The target is a DUF4440 domain-containing protein from Eubacteriales bacteria. Its binding site is built mostly from strands and adjoining loops, with hydrophobic side chains beside polar groups and accessible backbone.

Target sequence: MSQEEKMVLETYQSFQQAMIDKDMDQLRKLTRESVIFTHMSGKKQTRDEFFDDIKNGILNYYQSNLLEVRITYEKPYFHLTGMSELKAKVYGITGTWRLPINQYYMKINGRYLLTGKEDL

The binder is a nanobody, starting from this sequence: QVQLQESGGGLVQAGGSLRLSCTYSGQTENIEFLGWFRQAPGKERETVATILPRYGSTQYADAVKGRFTISRDNAKDTVYLEMNSLKPEDTAVYYCASVDWDDDNKAELNWGQGTQVTVSS

In silico complex, binder last:
Amino acid sequence: MSQEEKMVLETYQSFQQAMIDKDMDQLRKLTRESVIFTHMSGKKQTRDEFFDDIKNGILNYYQSNLLEVRITYEKPYFHLTGMSELKAKVYGITGTWRLPINQYYMKINGRYLLTGKEDL
Amino acid sequence: QVQLQESGGGLVQAGGSLRLSCTYSGQTENIEFLGWFRQAPGKERETVATILPRYGSTQYADAVKGRFTISRDNAKDTVYLEMNSLKPEDTAVYYCASVDWDDDNKAELNWGQGTQVTVSS
Repeated sequence: MSQEEKMVLETYQSFQQAMIDKDMDQLRKLTRESVIFTHMSGKKQTRDEFFDDIKNGILNYYQSNLLEVRITYEKPYFHLTGMSELKAKVYGITGTWRLPINQYYMKINGRYLLTGKEDL
Repeated sequence: QVQLQESGGGLVQAGGSLRLSCTYSGQTENIEFLGWFRQAPGKERETVATILPRYGSTQYADAVKGRFTISRDNAKDTVYLEMNSLKPEDTAVYYCASVDWDDDNKAELNWGQGTQVTVSS
């Protein structure tokens, strides 16, 4: 795994931990302001909408285990794909789900930030 | 708004089987989760099984793993709960539920009316 791929993976893991901890400052630090979060139905939320749902207890994450990961460079993005196992209480429903990962990261000022592809 | 209607409950002997059905209708394109829940008298409502319609991922309560199966028929807008090896402790009112997005971008939990399952010893 290249040094850049390691840094992308570290950002991913830090973001998962920030969701678990409800650390709003860390969540903002690890993401571009324009990022869009797509839910399992295909419904899209802005960064602020998604983070507010975490803050207000609509989305609660307890454990995030990375089962499979592949990072490829698709200039100017690093594309992280794979599978996660997520323990959560979301919309009042507690469960453990295996969910595909499909995320993009961009190197900005020496940091690797979670971003949306559409912000180009 | 998603509307849900359960059917298939009844009286069954321990060790027996039942299949519950839940037909859902309305604005079904925004469903995040479908699931079965149950409530025994004097107890809180608990999750039995959930399914994520887009991915087909399922999750089960420990008490029902290996005995119950949740499934979905997209063509009929129906979610099923197949219950095998039933035990008296499975006696409860079983509810179908959905989590879906409304017109104001807020997630809502919607419940069916419930169907009684009684397992005699």

Residues are numbered sequentially along each chain, without an antibody numbering scheme. All structures and effects on binding are computed, and none has been tested experimentally. Each round changes the template, meaning the best design so far.

At the start, the binder's CDR1 loop sets Glu32 against target Met40 and Ser41, and Phe33 among target Met40, Val90, Tyr91, Ile93 and Trp97. CDR2 also covers Met40 and Trp97, while CDR3 reaches target His39, Lys43, Gln45 and Tyr91.

## Round 1: Positions 30 and 55

After changing Asn30 to Ser and Tyr55 to Leu, the modelled interface is about as stable as before. Either residue at 30 only grazes target Ser41, and leucine keeps tyrosine's contacts with target Met40 and Pro100. The aromatic ring seems dispensable here, but the template stays unchanged.

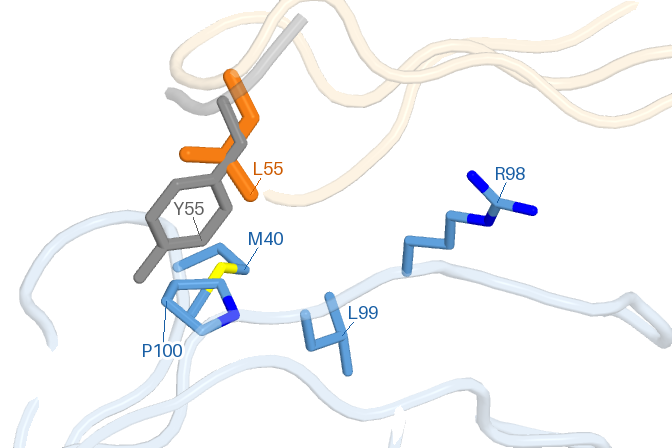
Tyr55 to Leu near target Met40 and Pro100, with the old side chain gray, the new one orange and target residues blue. Dashes in these pictures mark polar contacts in a single prediction; the description keeps to bonds found in a majority of the models.

## Round 2: Position 109

Were the binder to change Leu109 to Gly, the predicted result would be weaker binding. Leucine only brushes target Tyr91 and Ile93, yet with glycine the binder cannot be placed reliably. Glycine's flexibility may unsettle CDR3, though the contacts do not establish this. Leu109 stays.

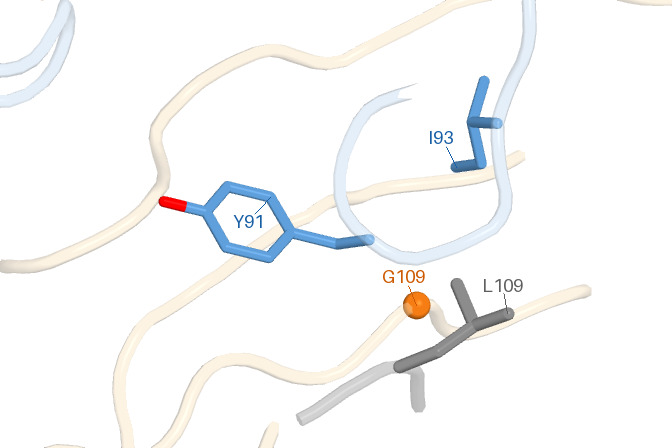
Leu109 to Gly beside target Tyr91 and Ile93.

## Round 3: Positions 52 and 55

If Leu52 to Lys and Tyr55 to Phe are introduced, binding is expected to suffer. Both original residues touch target Met40, with Leu52 also meeting Trp97 and Tyr55 meeting Pro100. The variant yields no dependable bound structure. A charge in this hydrophobic patch is a plausible cause, but neither change is tested alone. Both are dropped.

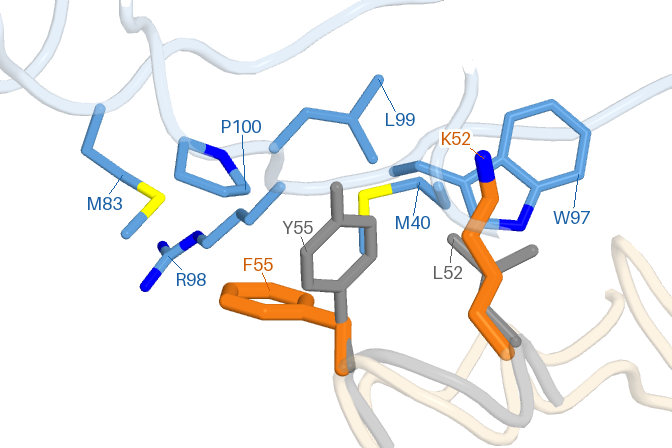
Leu52 to Lys and Tyr55 to Phe near target Met40, Trp97 and Pro100.

## Round 4: Positions 52 and 59

Relative to the template, Leu52 to Ile with Gln59 to Phe makes a far better predicted binder. Isoleucine lies against target Met40 and Trp97, as leucine does. Phenylalanine keeps the contact with target Gly95 and adds Thr96, while binder Glu32 gains packing against target Met40. This round alone cannot divide the credit, and both changes enter the template.

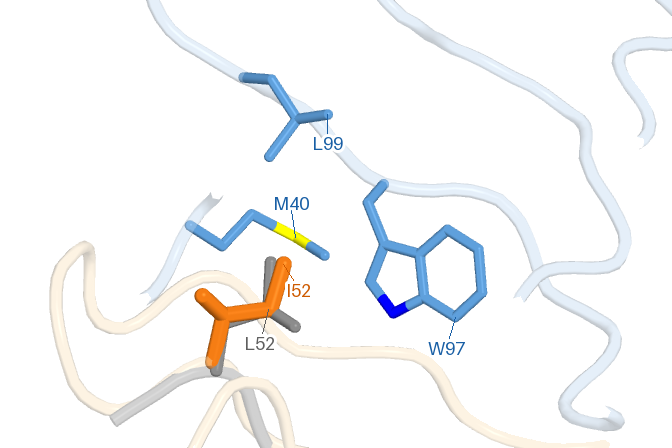
Leu52 to Ile beside target Met40, Trp97 and Leu99.

## Round 5: Position 59

The binder is modified by returning Phe59 to Gln, and its computed affinity rises. Glutamine still touches target Gly95 and Thr96, and adds a hydrogen bond to the Thr96 backbone, which a phenyl ring cannot supply.

Gln59 is kept. The template now differs from the start only by Ile52, so that change accounts for the gain so far. Isoleucine branches closer to the backbone than leucine and may fit the same partners more snugly.

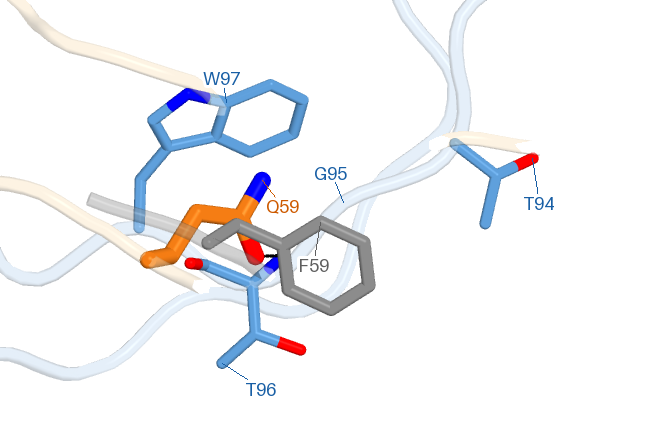
Phe59 to Gln beside target Gly95 and Thr96.

## Round 6: Positions 32 and 101

After Glu32 to Asp and Trp101 to Tyr, the modelled interface is far less stable. The shorter aspartate loses the hydrogen bond to the target's Met40 backbone, though it gains one to Tyr91. Tyrosine gives up target Gln45 and Ser41 while bonding to His39, Asp53 and Tyr91, and binder Asn105 loses its bond to target Lys43. The new hydrogen bonds apparently fail to repay the losses, and the template stands.

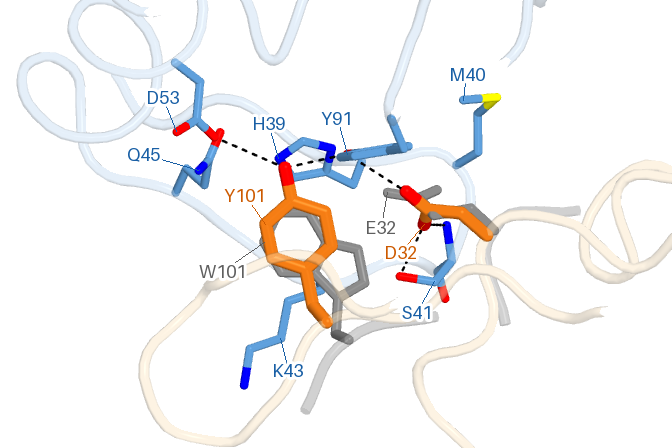
Glu32 to Asp and Trp101 to Tyr among target His39, Met40, Ser41 and Tyr91.

## Round 7: Position 101

Were the binder to take on Trp101 to Tyr alone, the result would be a large predicted loss of binding. Tryptophan spans target His39, Lys43 and Gln45 and hydrogen-bonds to Ser41. Tyrosine retains only Lys43 from that set and engages target Tyr91 instead. The broader indole ring probably covers this surface better, and it stays.

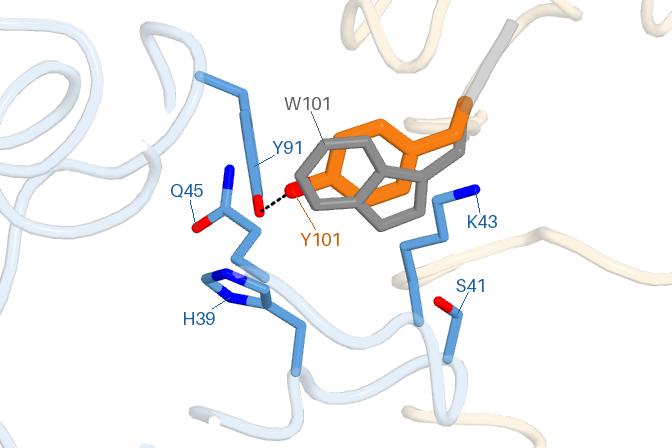
Trp101 to Tyr near target His39, Lys43, Gln45 and Tyr91.

## Round 8: Positions 52 and 101

If Ile52 to Val and Trp101 to His are introduced, the computed verdict is impaired binding. Both side chains shrink: valine loses target Trp97, and histidine keeps target His39 and Lys43 but loses Gln45 and the Ser41 bond. Reduced reach at either position could be responsible. Neither change is kept.

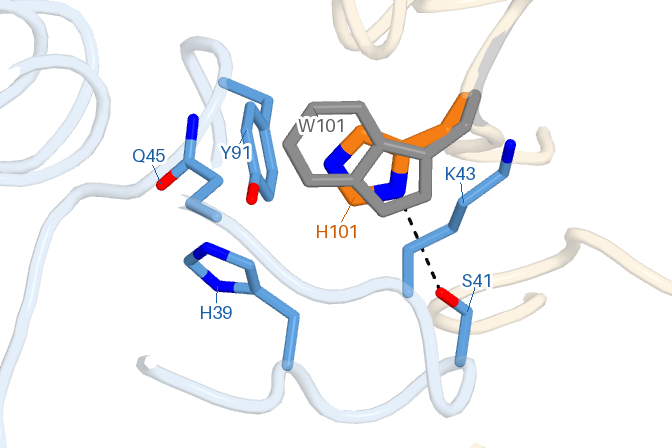
Trp101 to His near target His39, Ser41, Lys43 and Gln45.

## Round 9: Positions 54 and 107

Compared with the template, Arg54 to Lys with Ala107 to Arg makes a much poorer predicted binder. Arg54 bonds to the target's His39 backbone and lies along Met40, Ser41 and Gly42, whereas lysine touches only Met40. Arg107 trades alanine's contact with target Tyr91 for a hydrogen bond to His39, a salt bridge with Asp53 and packing against Leu59. Even with a new salt bridge, the pair does not displace the template.

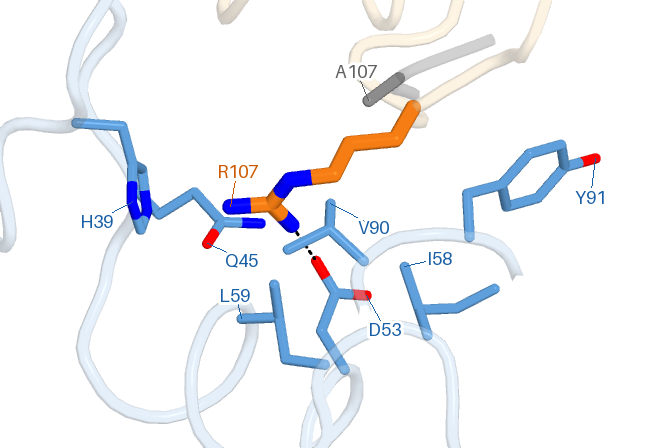
Ala107 to Arg among target His39, Asp53, Leu59 and Tyr91.

## Round 10: Positions 54 and 109

The changes are Arg54 to Tyr and Leu109 to Asp, and predicted affinity falls sharply. Tyrosine keeps target Ser41 and Gly42 but loses Met40 and the His39 backbone bond. Aspartate scarcely reaches target Ile93, a hydrophobic partner better suited to the template's leucine. Binder Trp101 also loses target Gln45. Either change may contribute, and both are discarded.

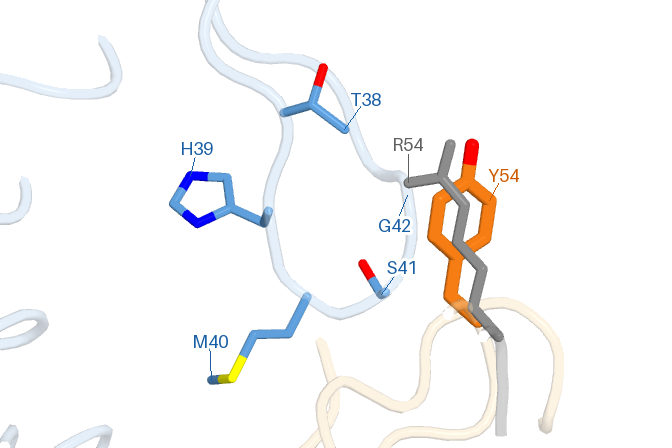
Arg54 to Tyr beside target His39, Met40, Ser41 and Gly42.

## Round 11: Positions 99 and 109

With Val99 to Phe and Leu109 to Phe, the interface is predicted to be much less stable. Position 99 keeps target Tyr91 and adds Val90, while position 109 keeps target Ile93 and adds Tyr91. However, binder Arg54 loses its bond to the target's His39 backbone. Two bulky rings may shift how the binder sits, and neither is retained.

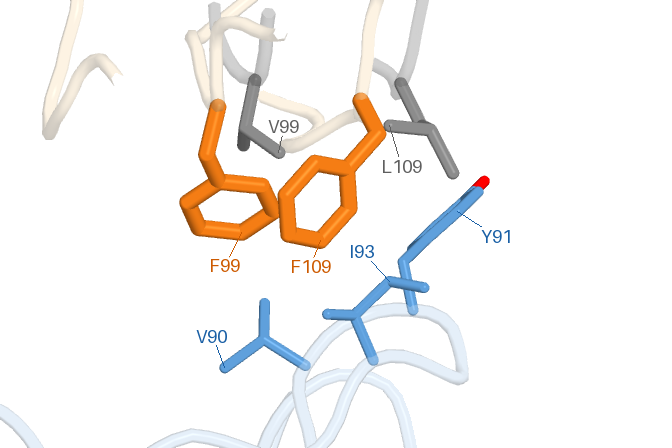
Val99 to Phe and Leu109 to Phe near target Val90, Tyr91 and Ile93.

## Round 12: Positions 30 and 32

Were the binder to adopt Asn30 to Ser and Glu32 to His, modelled binding would weaken greatly. Position 30 still only skims target Ser41. Histidine bonds to Ser41 but loses glutamate's bonds to the target backbone at Met40 and Ser41, and binder Arg54 loses its backbone bond too. Since Ser30 is tolerated in round 1, histidine is the likelier cause. The template is unchanged.

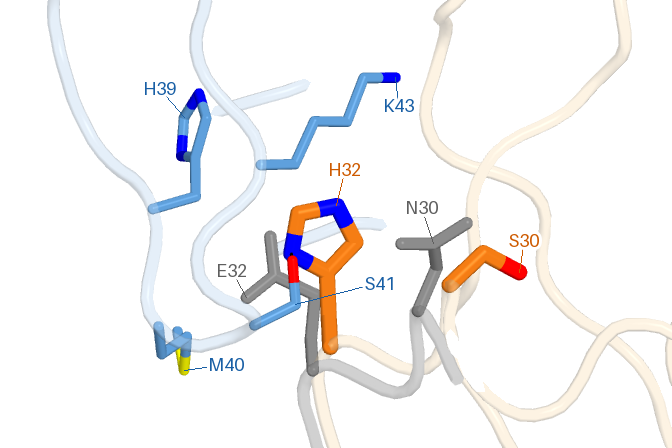
Asn30 to Ser and Glu32 to His near target His39, Met40, Ser41 and Lys43.

## Round 13: Positions 32 and 58

If Glu32 to Asp and Thr58 to Pro are introduced, the prediction is severely impaired binding. Aspartate keeps the charge and still bonds to target Ser41, but loses His39 and the Met40 backbone bond, suggesting that length matters. Neither residue at 58 has a consistent target contact, though proline could distort the binder's own backbone. Both changes are dropped.

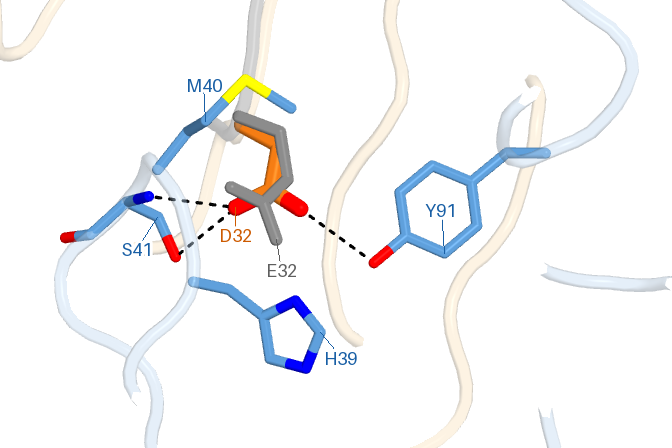
Glu32 to Asp beside target His39, Met40 and Ser41.

## Round 14: Positions 52 and 55

Relative to the template, Ile52 to Met with Tyr55 to Met gives a poorer predicted binder. Each methionine keeps the existing partners, with position 52 adding target Leu99 and position 55 adding target Met40. Yet binder Glu32 and Phe33 lose their packing against Met40, and Arg54 exchanges its backbone bond at target His39 for one at Ser41. The local gains may disturb neighbouring contacts, and the template stands.

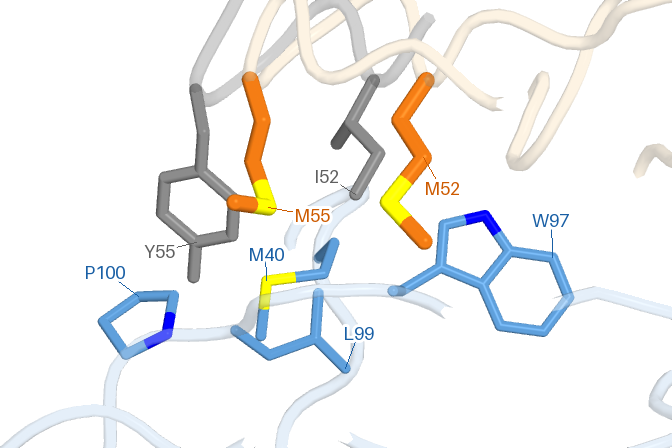
Ile52 to Met and Tyr55 to Met near target Met40, Trp97, Leu99 and Pro100.

## Round 15: Positions 30 and 59

The changes are Asn30 to Phe and Gln59 to Met, and the binder's predicted hold tightens. Where asparagine hardly meets target Ser41, phenylalanine rests across Ser41, Gly42 and Lys43. Methionine gives up the bond to the target's Thr96 backbone but keeps Gly95 and Thr96 and reaches Trp97. Wider packing at either position could explain the gain, and both changes join the template.

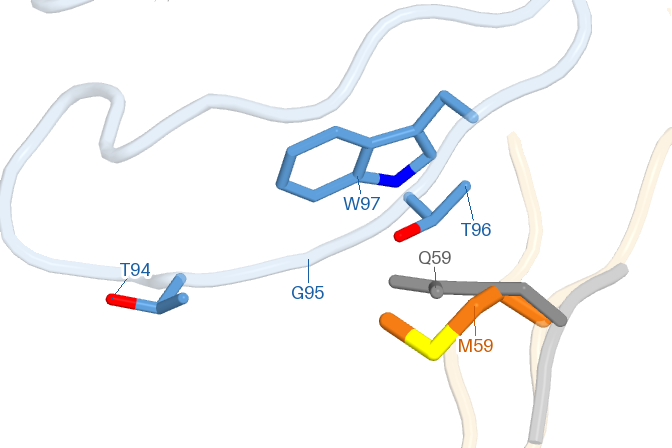
Gln59 to Met beside target Gly95, Thr96 and Trp97.

## Round 16: Position 99

After Val99 to Glu, the modelled interface is far less stable. Both residues touch target Tyr91, but binder Phe33 loses its contact with target Met40. A carboxylate is probably costly here, shedding water without gaining a polar partner on the target. Val99 stays.

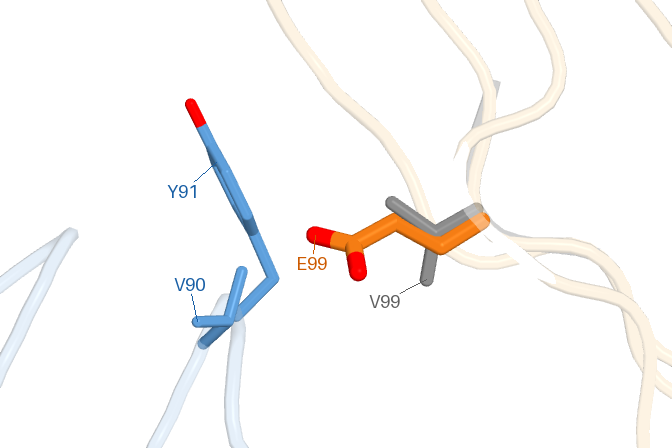
Val99 to Glu beside target Val90 and Tyr91.

## What the target wants

The best design is the template from round 15, carrying Asn30 to Phe, Leu52 to Ile and Gln59 to Met. It is predicted to bind far better than the start, and its interface is modelled with confidence.

Final sequence: QVQLQESGGGLVQAGGSLRLSCTYSGQTEFIEFLGWFRQAPGKERETVATIIPRYGSTMYADAVKGRFTISRDNAKDTVYLEMNSLKPEDTAVYYCASVDWDDDNKAELNWGQGTQVTVSS

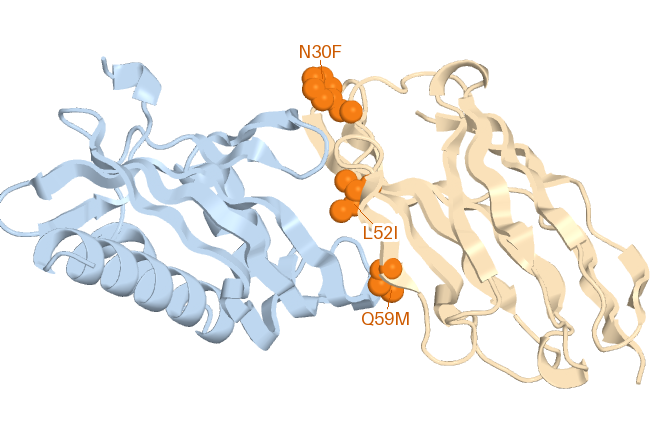
The final complex, with the target pale blue, the binder pale orange and side chains that differ from the start as orange spheres.

The predictions favor a binder that combines hydrogen bonds to the target backbone from His39 to Ser41 with well-fitted hydrophobic packing. Binder Glu32 and Arg54 supply those bonds with long polar side chains, and Trp101 spreads its broad ring over target His39, Lys43 and Gln45. Binder Phe33 and the branched Ile52 cover target Met40 and Trp97, while the aliphatic Val99, Ala107 and Leu109 meet target Tyr91 or Ile93. Binder Phe30 and Met59, favored as a pair, extend the contact.

The predictions argue against smaller rings at binder position 101, glycine at 109 and glutamate at 99. Less directly, paired changes warn against replacing Glu32 or Arg54, placing charge at 52 or 109, and enlarging 99 and 109 together. Extra contacts tend to help in these models only when the existing backbone bonds around target Met40 survive.